# Minibinder swaps against a Bacillales TetR-type protein

Target, an HTH tetR-type domain-containing protein from Bacillales (possibly one domain of it): MTTGDADIKIRILLAAKKLFAKNGFEKTTVRQICEEAGANIALVSYHFGGKENMFGALFENFFPNDQIAGIDSTLNPVEGVRLLIREVTRFRYSDYELISIIQQEIIMNTDRIQKIRKHVMPMWKLLRHWLKQGEEQGLFHFRSLDTALMSIIGALLFHRHTDYWAILLEEEHPSLETMSEDLTAFIMGGLYCKEN

Starting binder, 79 residues: GQTPEETAEILADVLALGARLAARFRELAKRIGDPDELQDEADEIMSEEHRELMQRHGVTDEELYVRLFAELEAAIAAN

Folding the sequences together gives this model.
């Protein structure tokens, strides 16, 4: 076992992420997190206090903040959108649990989404920026920037990881490379389409 | 880092918090009939309130924090 000196704080956060993703924030208790992490309540208290702080810390520790901050905002619109598709798809494949938590909070429209907005929204603002530039340059065609934006965000965040879809879907879950290529082709195709 | 005088003050505040939380948990029990749900709520409150108190006193040492948490638990049980 390679975890002999593992940071107890990270162990608690990994347990919280797993349980929040599986059961949702409201149904997850500090006791359950303690049991999952192999930590006593005093240590959870010491590092976080409670679930609200643990929730915020998930994004500080597991969201790709540095990668997003390093994105070159001067890319042309086509390169920019393609980069975002690739990076969001990569993140989705590397941390399904955190994506599930983000989706749950957005769908339920919870107050906690305000805490994650600073981490997630810069990426969507870049997408909006490039969609607008692409339309102005004659590269992208759409009647509504907001509809195009929400359509792309939906395609990037929605996933097939529940049994609900199993009867409908016949193919194996695609590799990261295949999903990234397929999403890129679909999204860019839609953006290039000259609908009249 | 705490002096004996500071530690005595912190412990007094922990015991006072314990008494207040014990009363608060009795009130919660009037609204929350399920013992497991009540305990889960109490755990979360205790965890948050203890951290806030430790922050006010500047307690950053894990060992001291954990020992004072045990004092809080004992105070709740005693009241």
């Amino acid at each position: 076992m390679t975890t002999g000196d593992a940071d107890i704080k990270i162990r608690i956060l990994l347990a919280a992420k797993k349980l929040f993703a599986k059961n949702g924030f409201e149904k997850t208790t500090v006791r359950q997190i303690c049991e999952e992490a192999g930590a006593n309540i005093a240590l959870v208290s010491y590092h976080f206090g409670g679930k609200e702080n643990m929730f915020g810390a998930l994004f500080e520790n597991f969201f790709p903040n540095d990668q997003i901050a390093g994105i070159d905002s001067t890319l042309n619109p086509v390169e920019g959108v393609r980069l975002l598709i690739r990076e969001v798809t990569r993140f989705r494949y590397s941390d399904y649990e955190l994506i599930s938590i983000i989706q749950q909070e957005i769908i339920m429209n919870t107050d906690r989404i305000q805490k994650i907005r600073k981490h997630v929204m810069p990426m969507w603002k870049l997408l909006r920026h490039w969609l607008k530039q692409g339309e102005e340059q004659g590269l992208f065609h759409f009647r509504s920037l907001d509809t195009a934006l929400m359509s792309i965000i939906g395609a990037l965040l929605f996933h097939r990881h529940t049994d609900y879809w199993a009867i409908l879907l016949e193919e194996e879950h695609p590799s990261l490379e295949t999903m990234s290529e397929d999403l890129t082709a679909f999204i860019m195709g839609g953006l290039y389409c000259k609908e009249n | 880092g705490q002096t004996p005088e500071e530690t005595a003050e912190i412990l007094a505040d922990v015991l006072a918090l314990g008494a207040r939380l014990a009363a608060r948990f009795r009130e919660l029990a009037k609204r929350i009939g399920d013992p497991d749900e009540l305990q889960d709520e109490a755990d979360e409150i205790m965890s948050e309130e203890h951290r806030e108190l430790m922050q006010r006193h500047g307690v950053t040492d894990e060992e001291l924090y954990v020992r004072l948490f045990a004092e809080l638990e004992a105070a709740i049980a005693a009241n």

The site centres on the target's helical stretch from I41 to F48, with T29, V30 and R31 nearby and G49, G50 and K51 following it. The binder faces it with helix 2, helix 3 and the loop between them. All structures and binding effects here come from computer models, and none is measured.

Each variant is built on the working design, the best one so far, and compared with it.

## D40→A

The complex between the target and the D40→A variant is predicted to hold about as tightly as the starting one. The binder's D40, on helix 2, rests against target T29 and forms a salt bridge with target R31. Alanine keeps the T29 contact and gives up the bridge, which therefore seems dispensable. The working design stays as it is.

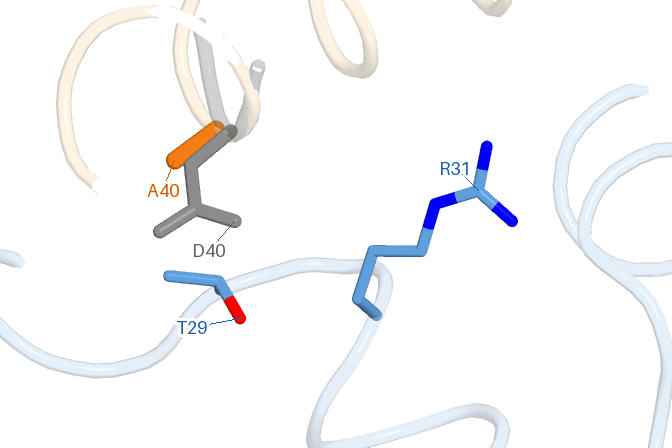
D40→A beside target T29 and R31, with the old side chain gray, the new one orange and target residues blue. These views use one predicted model apiece and draw its polar contacts as dashes; the text counts only contacts that most of the models share.

## D61→H

The D61→H variant is a far weaker binder in the prediction, and the swap is dropped. The binder's D61 lies in the loop before helix 3 and only grazes target Y46, yet with histidine there the binder cannot be placed reliably on the target. So light a contact does not explain the loss. The aspartate may matter for the loop's shape or charge.

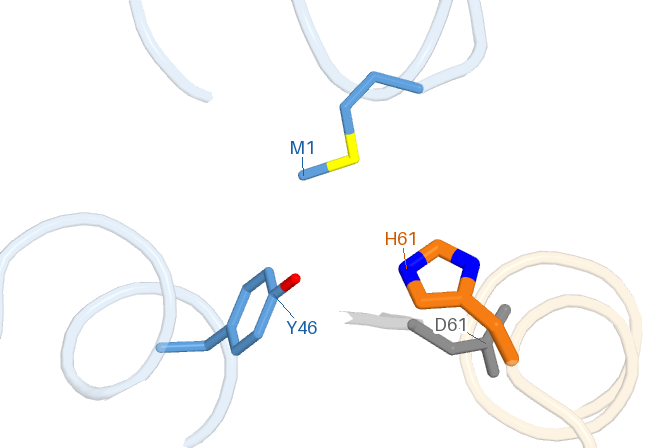
D61→H, with target M1 and Y46.

## D36→Y + F69→K

With D36→Y + F69→K, modelled binding drops sharply, and neither swap is kept. The binder's D36, on helix 2, only brushes target R31, while its F69, on helix 3, covers target I41, A42 and S45. The variant has no dependable bound arrangement. A charged lysine plausibly suits that largely nonpolar patch poorly, but its effect cannot be separated from the tyrosine's.

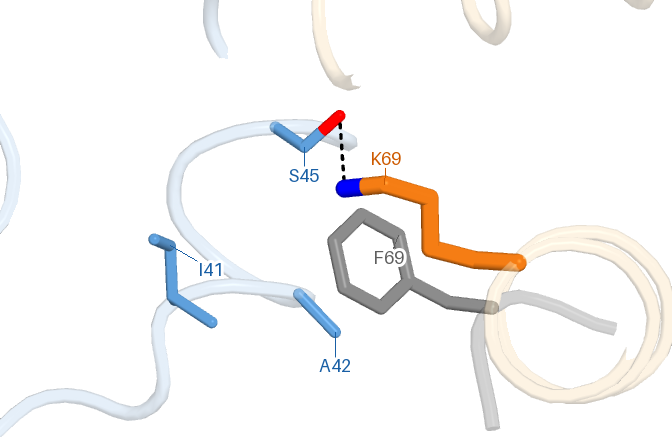
F69→K, with target I41, A42 and S45.

## S47→T

Against the working design, S47→T likely ties on binding. The binder's S47, on helix 2, touches target S45, hydrogen-bonds to it through its own backbone, and also bonds to the backbone of target G49. Threonine preserves all of this and, with its extra methyl group, reaches target I41. The added contact brings no clear benefit, so serine stays.

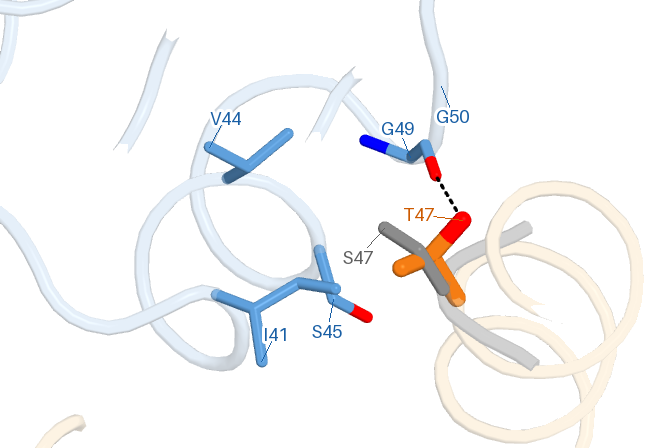
S47→T, with target I41, V44, S45, G49 and G50.

## D40→A + S47→V

The predicted outcome of D40→A + S47→V is a plain improvement in binding. The binder's A40 again keeps target T29 and loses the bridge to R31. Valine at binder position 47 gives up the hydrogen bond to target G49, retains the backbone bond to S45 and lies against I41 and S45. The binder's R51 also gains a bond to the backbone of target F48.

A small nonpolar side chain may suit the surface beside target I41 better than a hydroxyl does. D40→A alone ties, but S47→V is not tested alone, so the gain belongs to the pair. Both swaps enter the working design.

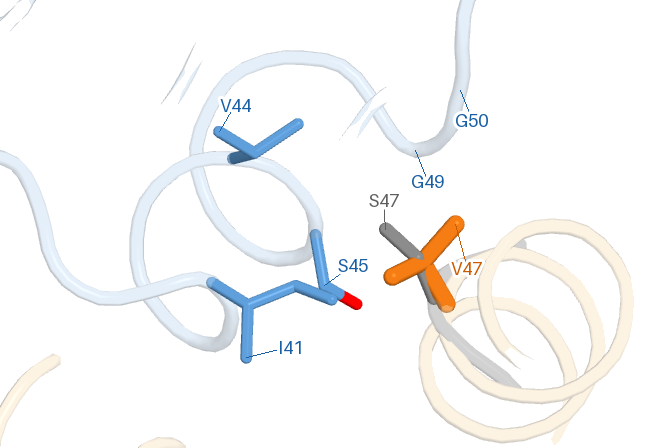
S47→V, with target I41, V44, S45, G49 and G50.

## V47→N + D61→G

For V47→N + D61→G, the predicted call is greatly reduced binding. No trustworthy complex emerges, and both swaps are discarded. Asparagine puts a polar amide where the binder's valine meets target I41 and S45, while glycine removes the loop aspartate and allows more backbone freedom. Either could be harmful, and D61→H already shows that the loop position is sensitive by itself.

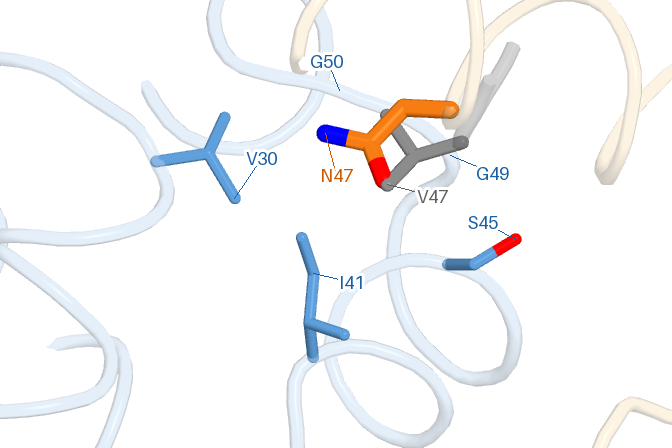
V47→N, with the variant laid onto the earlier design's pose and target V30, I41, S45, G49 and G50 drawn.

## E62→L

The E62→L variant is expected to bind the target about as tightly as the working design. The binder's E62, on helix 3, leans on target L43 and Y46 and sits near the like charge of target D5. Leucine keeps the packing and removes that possible repulsion, to no clear effect. The charge seems to cost little, and glutamate stays.

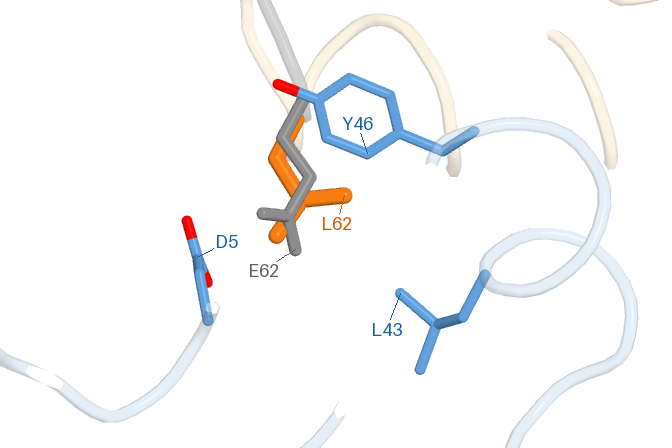
E62→L, with target D5, L43 and Y46.

## H50→V + F69→M

The H50→V + F69→M variant is computed to be a much weaker binder and is set aside. On helix 2, the binder's H50 just reaches target S45, whereas valine makes no lasting contact. Methionine at binder position 69 holds only target A42, letting go of I41 and S45.

The binder's V47 also loses target I41, and its E44 loses a salt bridge and packing with target K51. New contacts from binder Q39, E62 and Y65 do not compensate. A flexible chain may cover the I41 patch less well than a flat ring, though the two swaps are not separated.

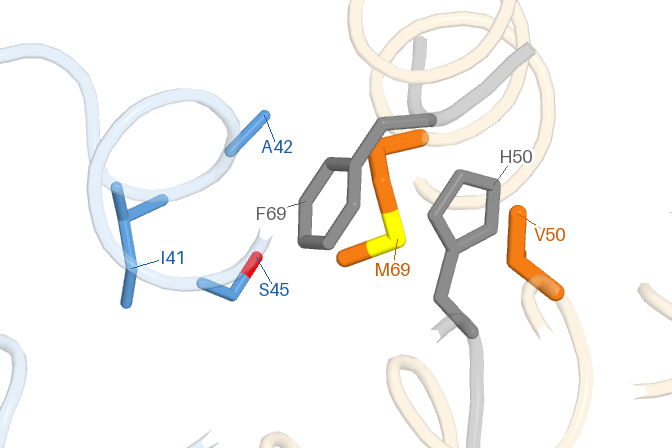
F69→M + H50→V, with target I41, A42 and S45.

## E62→K

With E62→K, modelled binding holds about steady. The binder's lysine still lies against target L43 and Y46, and it now touches target D5 and forms a salt bridge with it. Glutamate, leucine and lysine all perform similarly here, which suggests that the packing they share matters more than charge. The working design keeps E62.

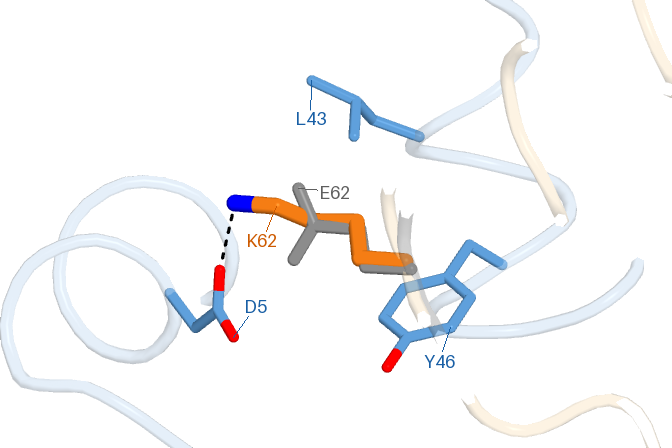
E62→K, with target D5, L43 and Y46.

## V47→W + E48→V

Against the working design, V47→W + E48→V likely loses on binding by a plain margin. The binder's tryptophan retains the contact and backbone bond with target S45 but trades I41 for V30. Its neighbour E48 only skims target G49, and valine there has no consistent partner.

Further along helix 2, binder A40 leaves target T29 and binder E44 loses its hold on target K51. The bulky ring may be displacing the helix, although E48→V could contribute. Neither swap is carried forward.

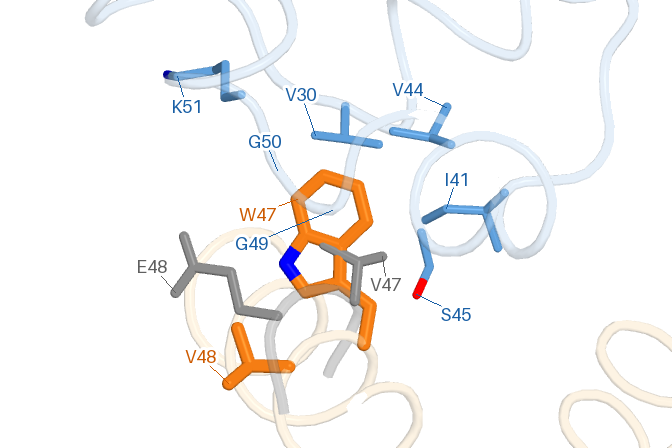
V47→W + E48→V, with target V30, I41, V44, S45, G49, G50 and K51.

## V47→L

The predicted outcome of V47→L is essentially no change in binding. The binder's leucine touches target V30 as well as I41 and S45, but the backbone bond to S45 disappears. Nearby, binder R51 loses target F48 and settles against S45, E62 gains a backbone bond to target Y46, and Y65 trades its bond to the target S45 backbone for contact with A42. These shifts appear to cancel, and valine stays.

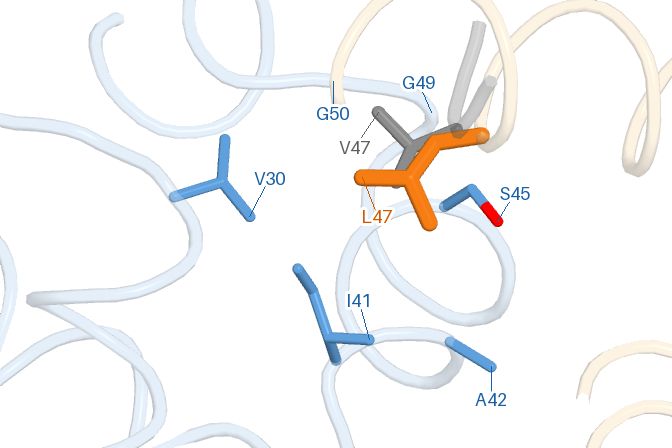
V47→L, with target V30, I41, A42, S45, G49 and G50.

## D61→L

For D61→L, the predicted call is a large reduction in binding, with no reliable placement on the target. The swap is dropped. Histidine, glycine (in a pair) and now leucine all give this result in place of the binder's D61, despite their different sizes. Losing the aspartate is the likely common cause, though its faint contact with target Y46 does not reveal why.

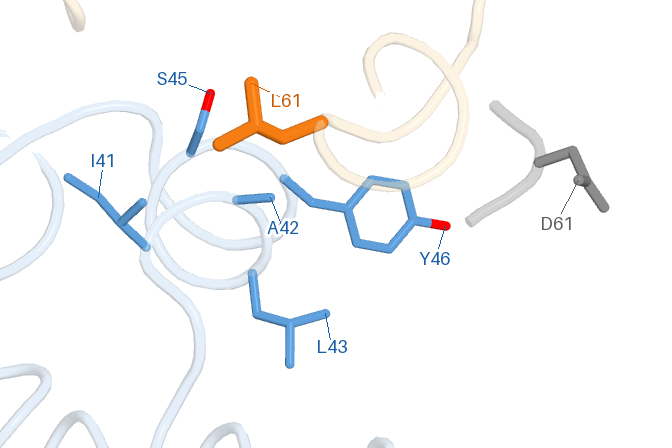
D61→L, with the variant laid onto the earlier design's pose and target I41, A42, L43, S45 and Y46 drawn.

## D43→L + F69→Y

The complex with the D43→L + F69→Y variant is predicted to be far less tight, so the working design is unchanged. The binder's D43, on helix 2, touches target R31 and I41 and forms a salt bridge with R31. Leucine keeps the contacts but cannot pair with the charge. Tyrosine at binder position 69 holds target I41 and A42 while losing S45. The missing bridge is a plausible cause, but this pair alone cannot settle it.

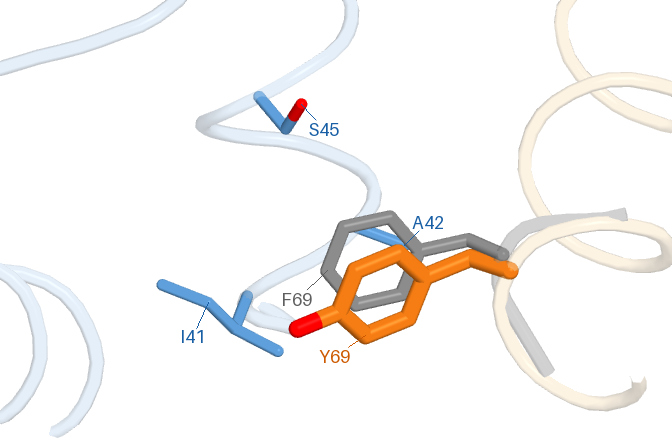
F69→Y, with target I41, A42 and S45.

## D43→Y + R51→L

The D43→Y + R51→L variant is a much weaker binder by prediction and is not kept. Tyrosine at binder position 43 touches target I41 but loses R31 and the salt bridge. The binder's R51, on helix 2, hydrogen-bonds to the backbone of target Y46 and F48 and rests on F48 and G49. Leucine has no polar side-chain group and retains only the G49 contact.

Binder E44 also gives up its bridge to target K51, instead touching V30 and bonding to its backbone. Both swaps remove polar interactions, so either could account for the drop.

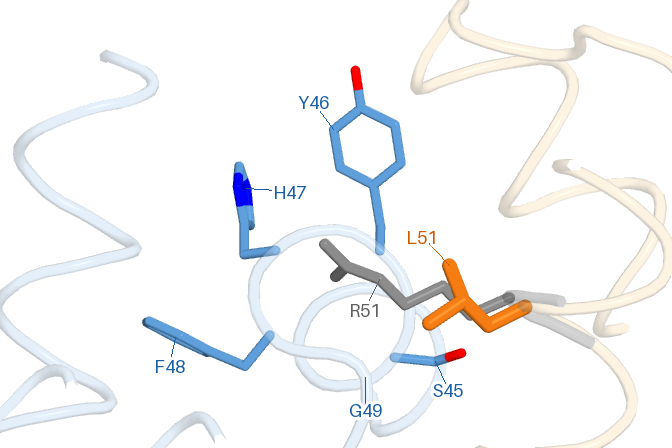
R51→L, with target S45, Y46, H47, F48 and G49.

## R51→H

With R51→H, modelled binding plainly rises. The binder's histidine gives up arginine's contact with target F48 and its bonds to the Y46 and F48 backbone. It bonds to the backbone of target S45 instead and stays against G49, while binder V47 gains contact with target V44.

A shorter, less flexible side chain that can still hydrogen-bond may let helix 2 seat better. This is a single swap, so the gain is its own, and H51 joins A40 and V47 in the working design.

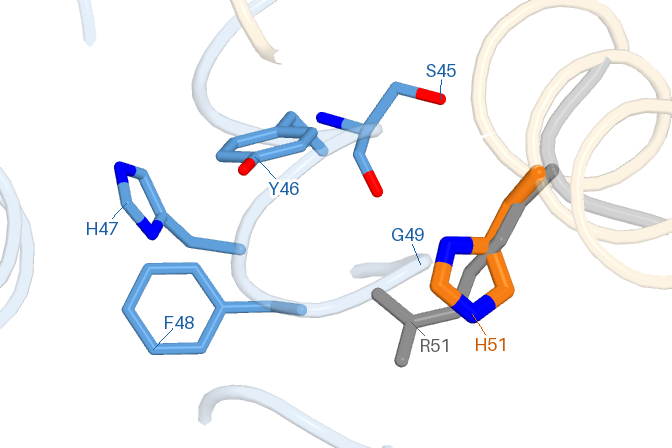
R51→H, with target S45, Y46, H47, F48 and G49.

## E44→D + F69→Y

Against the working design, E44→D + F69→Y likely comes out level on binding. The shorter aspartate on the binder's helix 2 loses both packing and salt bridge with target K51 and only grazes V30. Tyrosine at binder position 69 covers target I41, A42 and S45 as phenylalanine does, and the backbone of binder H51 gains a bond to S45.

Neither swap is adopted. The K51 bridge appears optional, and the tolerance of tyrosine here casts suspicion on D43→L in the earlier pair, although the background differs.

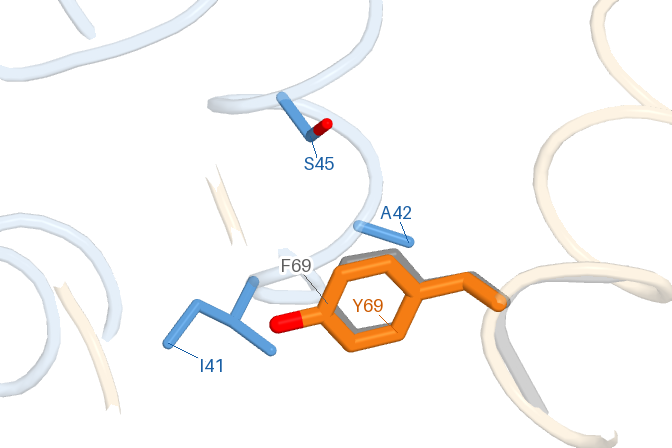
F69→Y, with target I41, A42 and S45.

## E48→G + F69→Y

The predicted outcome of E48→G + F69→Y is no appreciable change in binding. The binder's E48 only brushes target G49 and G50, and glycine still brushes G49. Tyrosine again preserves the contacts with target I41, A42 and S45. Binder V47 picks up target G49, and binder Y65 adds a bond to the target Y46 backbone. The side chain at binder position 48 seems to contribute little, and the working design stands.

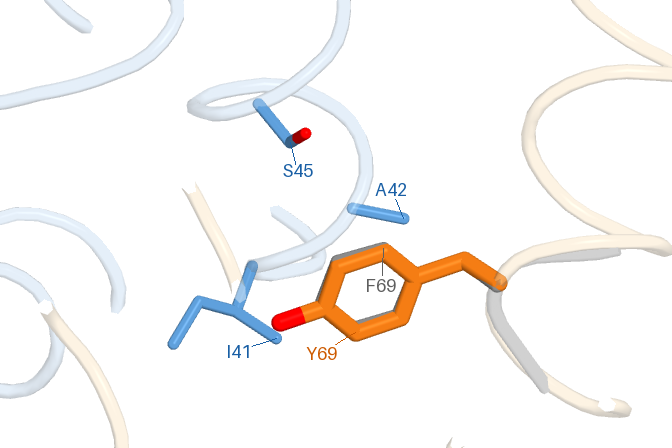
F69→Y, with target I41, A42 and S45.

## H51→I + V66→M

For H51→I + V66→M, the predicted call is sharply reduced binding, and both swaps are rejected. The binder's isoleucine stays against target G49 but cannot make histidine's bond to the S45 backbone. On helix 3, binder V66 touches target A42, and the longer methionine extends to target N40 and L43 as well. Binder V47 exchanges target V44 for G49.

As with R51→L, a nonpolar residue at binder position 51 accompanies a large loss. That fits a need for hydrogen bonding there, but crowding by methionine is also possible.

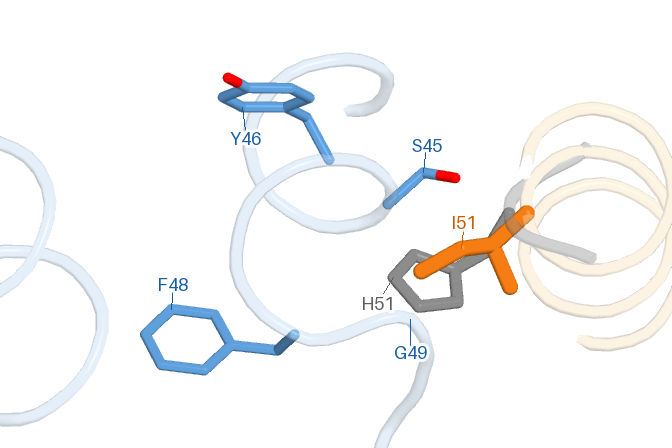
H51→I, with target S45, Y46, F48 and G49.

## The resulting design

The best design overall carries D40→A + S47→V + R51→H: GQTPEETAEILADVLALGARLAARFRELAKRIGDPDELQAEADEIMVEEHHELMQRHGVTDEELYVRLFAELEAAIAAN

It is predicted to bind far better than the starting binder, and its interface is modelled with confidence.

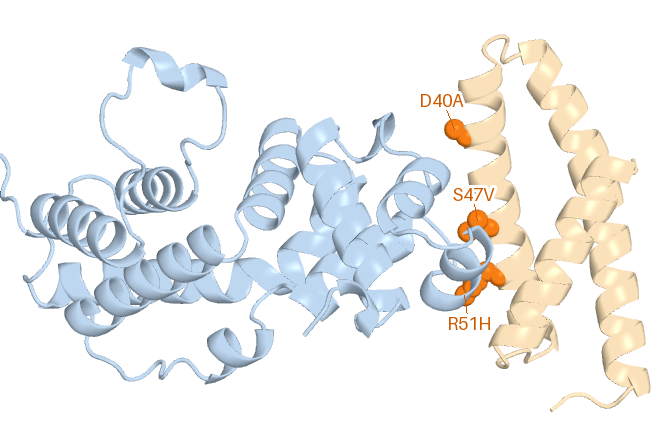
The whole final complex, with the target pale blue, the binder pale orange and the side chains that differ from the start as orange spheres.

## What the target wants from a binder

The predictions favor compact packing around target I41, A42 and S45, together with hydrogen bonds to the target's backbone. At binder position 47 they favor a modest nonpolar side chain, valine or leucine. At 51, histidine does better than arginine. At 69 they favor an aromatic ring, with tyrosine apparently able to stand in for phenylalanine.

The binder's Y65 lies against target S45 and Y46 and hydrogen-bonds to S45, its T60 backbone bonds to Y46, and its V66 rests on A42. These contacts persist from start to finish, though none is tested on its own. Binder D61 is worth keeping despite its slight contact, and probably so is D43, which pairs with target R31. Binder positions 40 and 62 are more forgiving, as 44 and 48 appear to be, and salt bridges from 40, 44 or 62 bring no clear predicted benefit.

The firmest warning is against replacing binder D61. On the weaker evidence of paired swaps, the predictions also disfavor losing the acid at 43, tryptophan or asparagine at 47, a nonpolar residue at 51, and lysine or methionine at 69.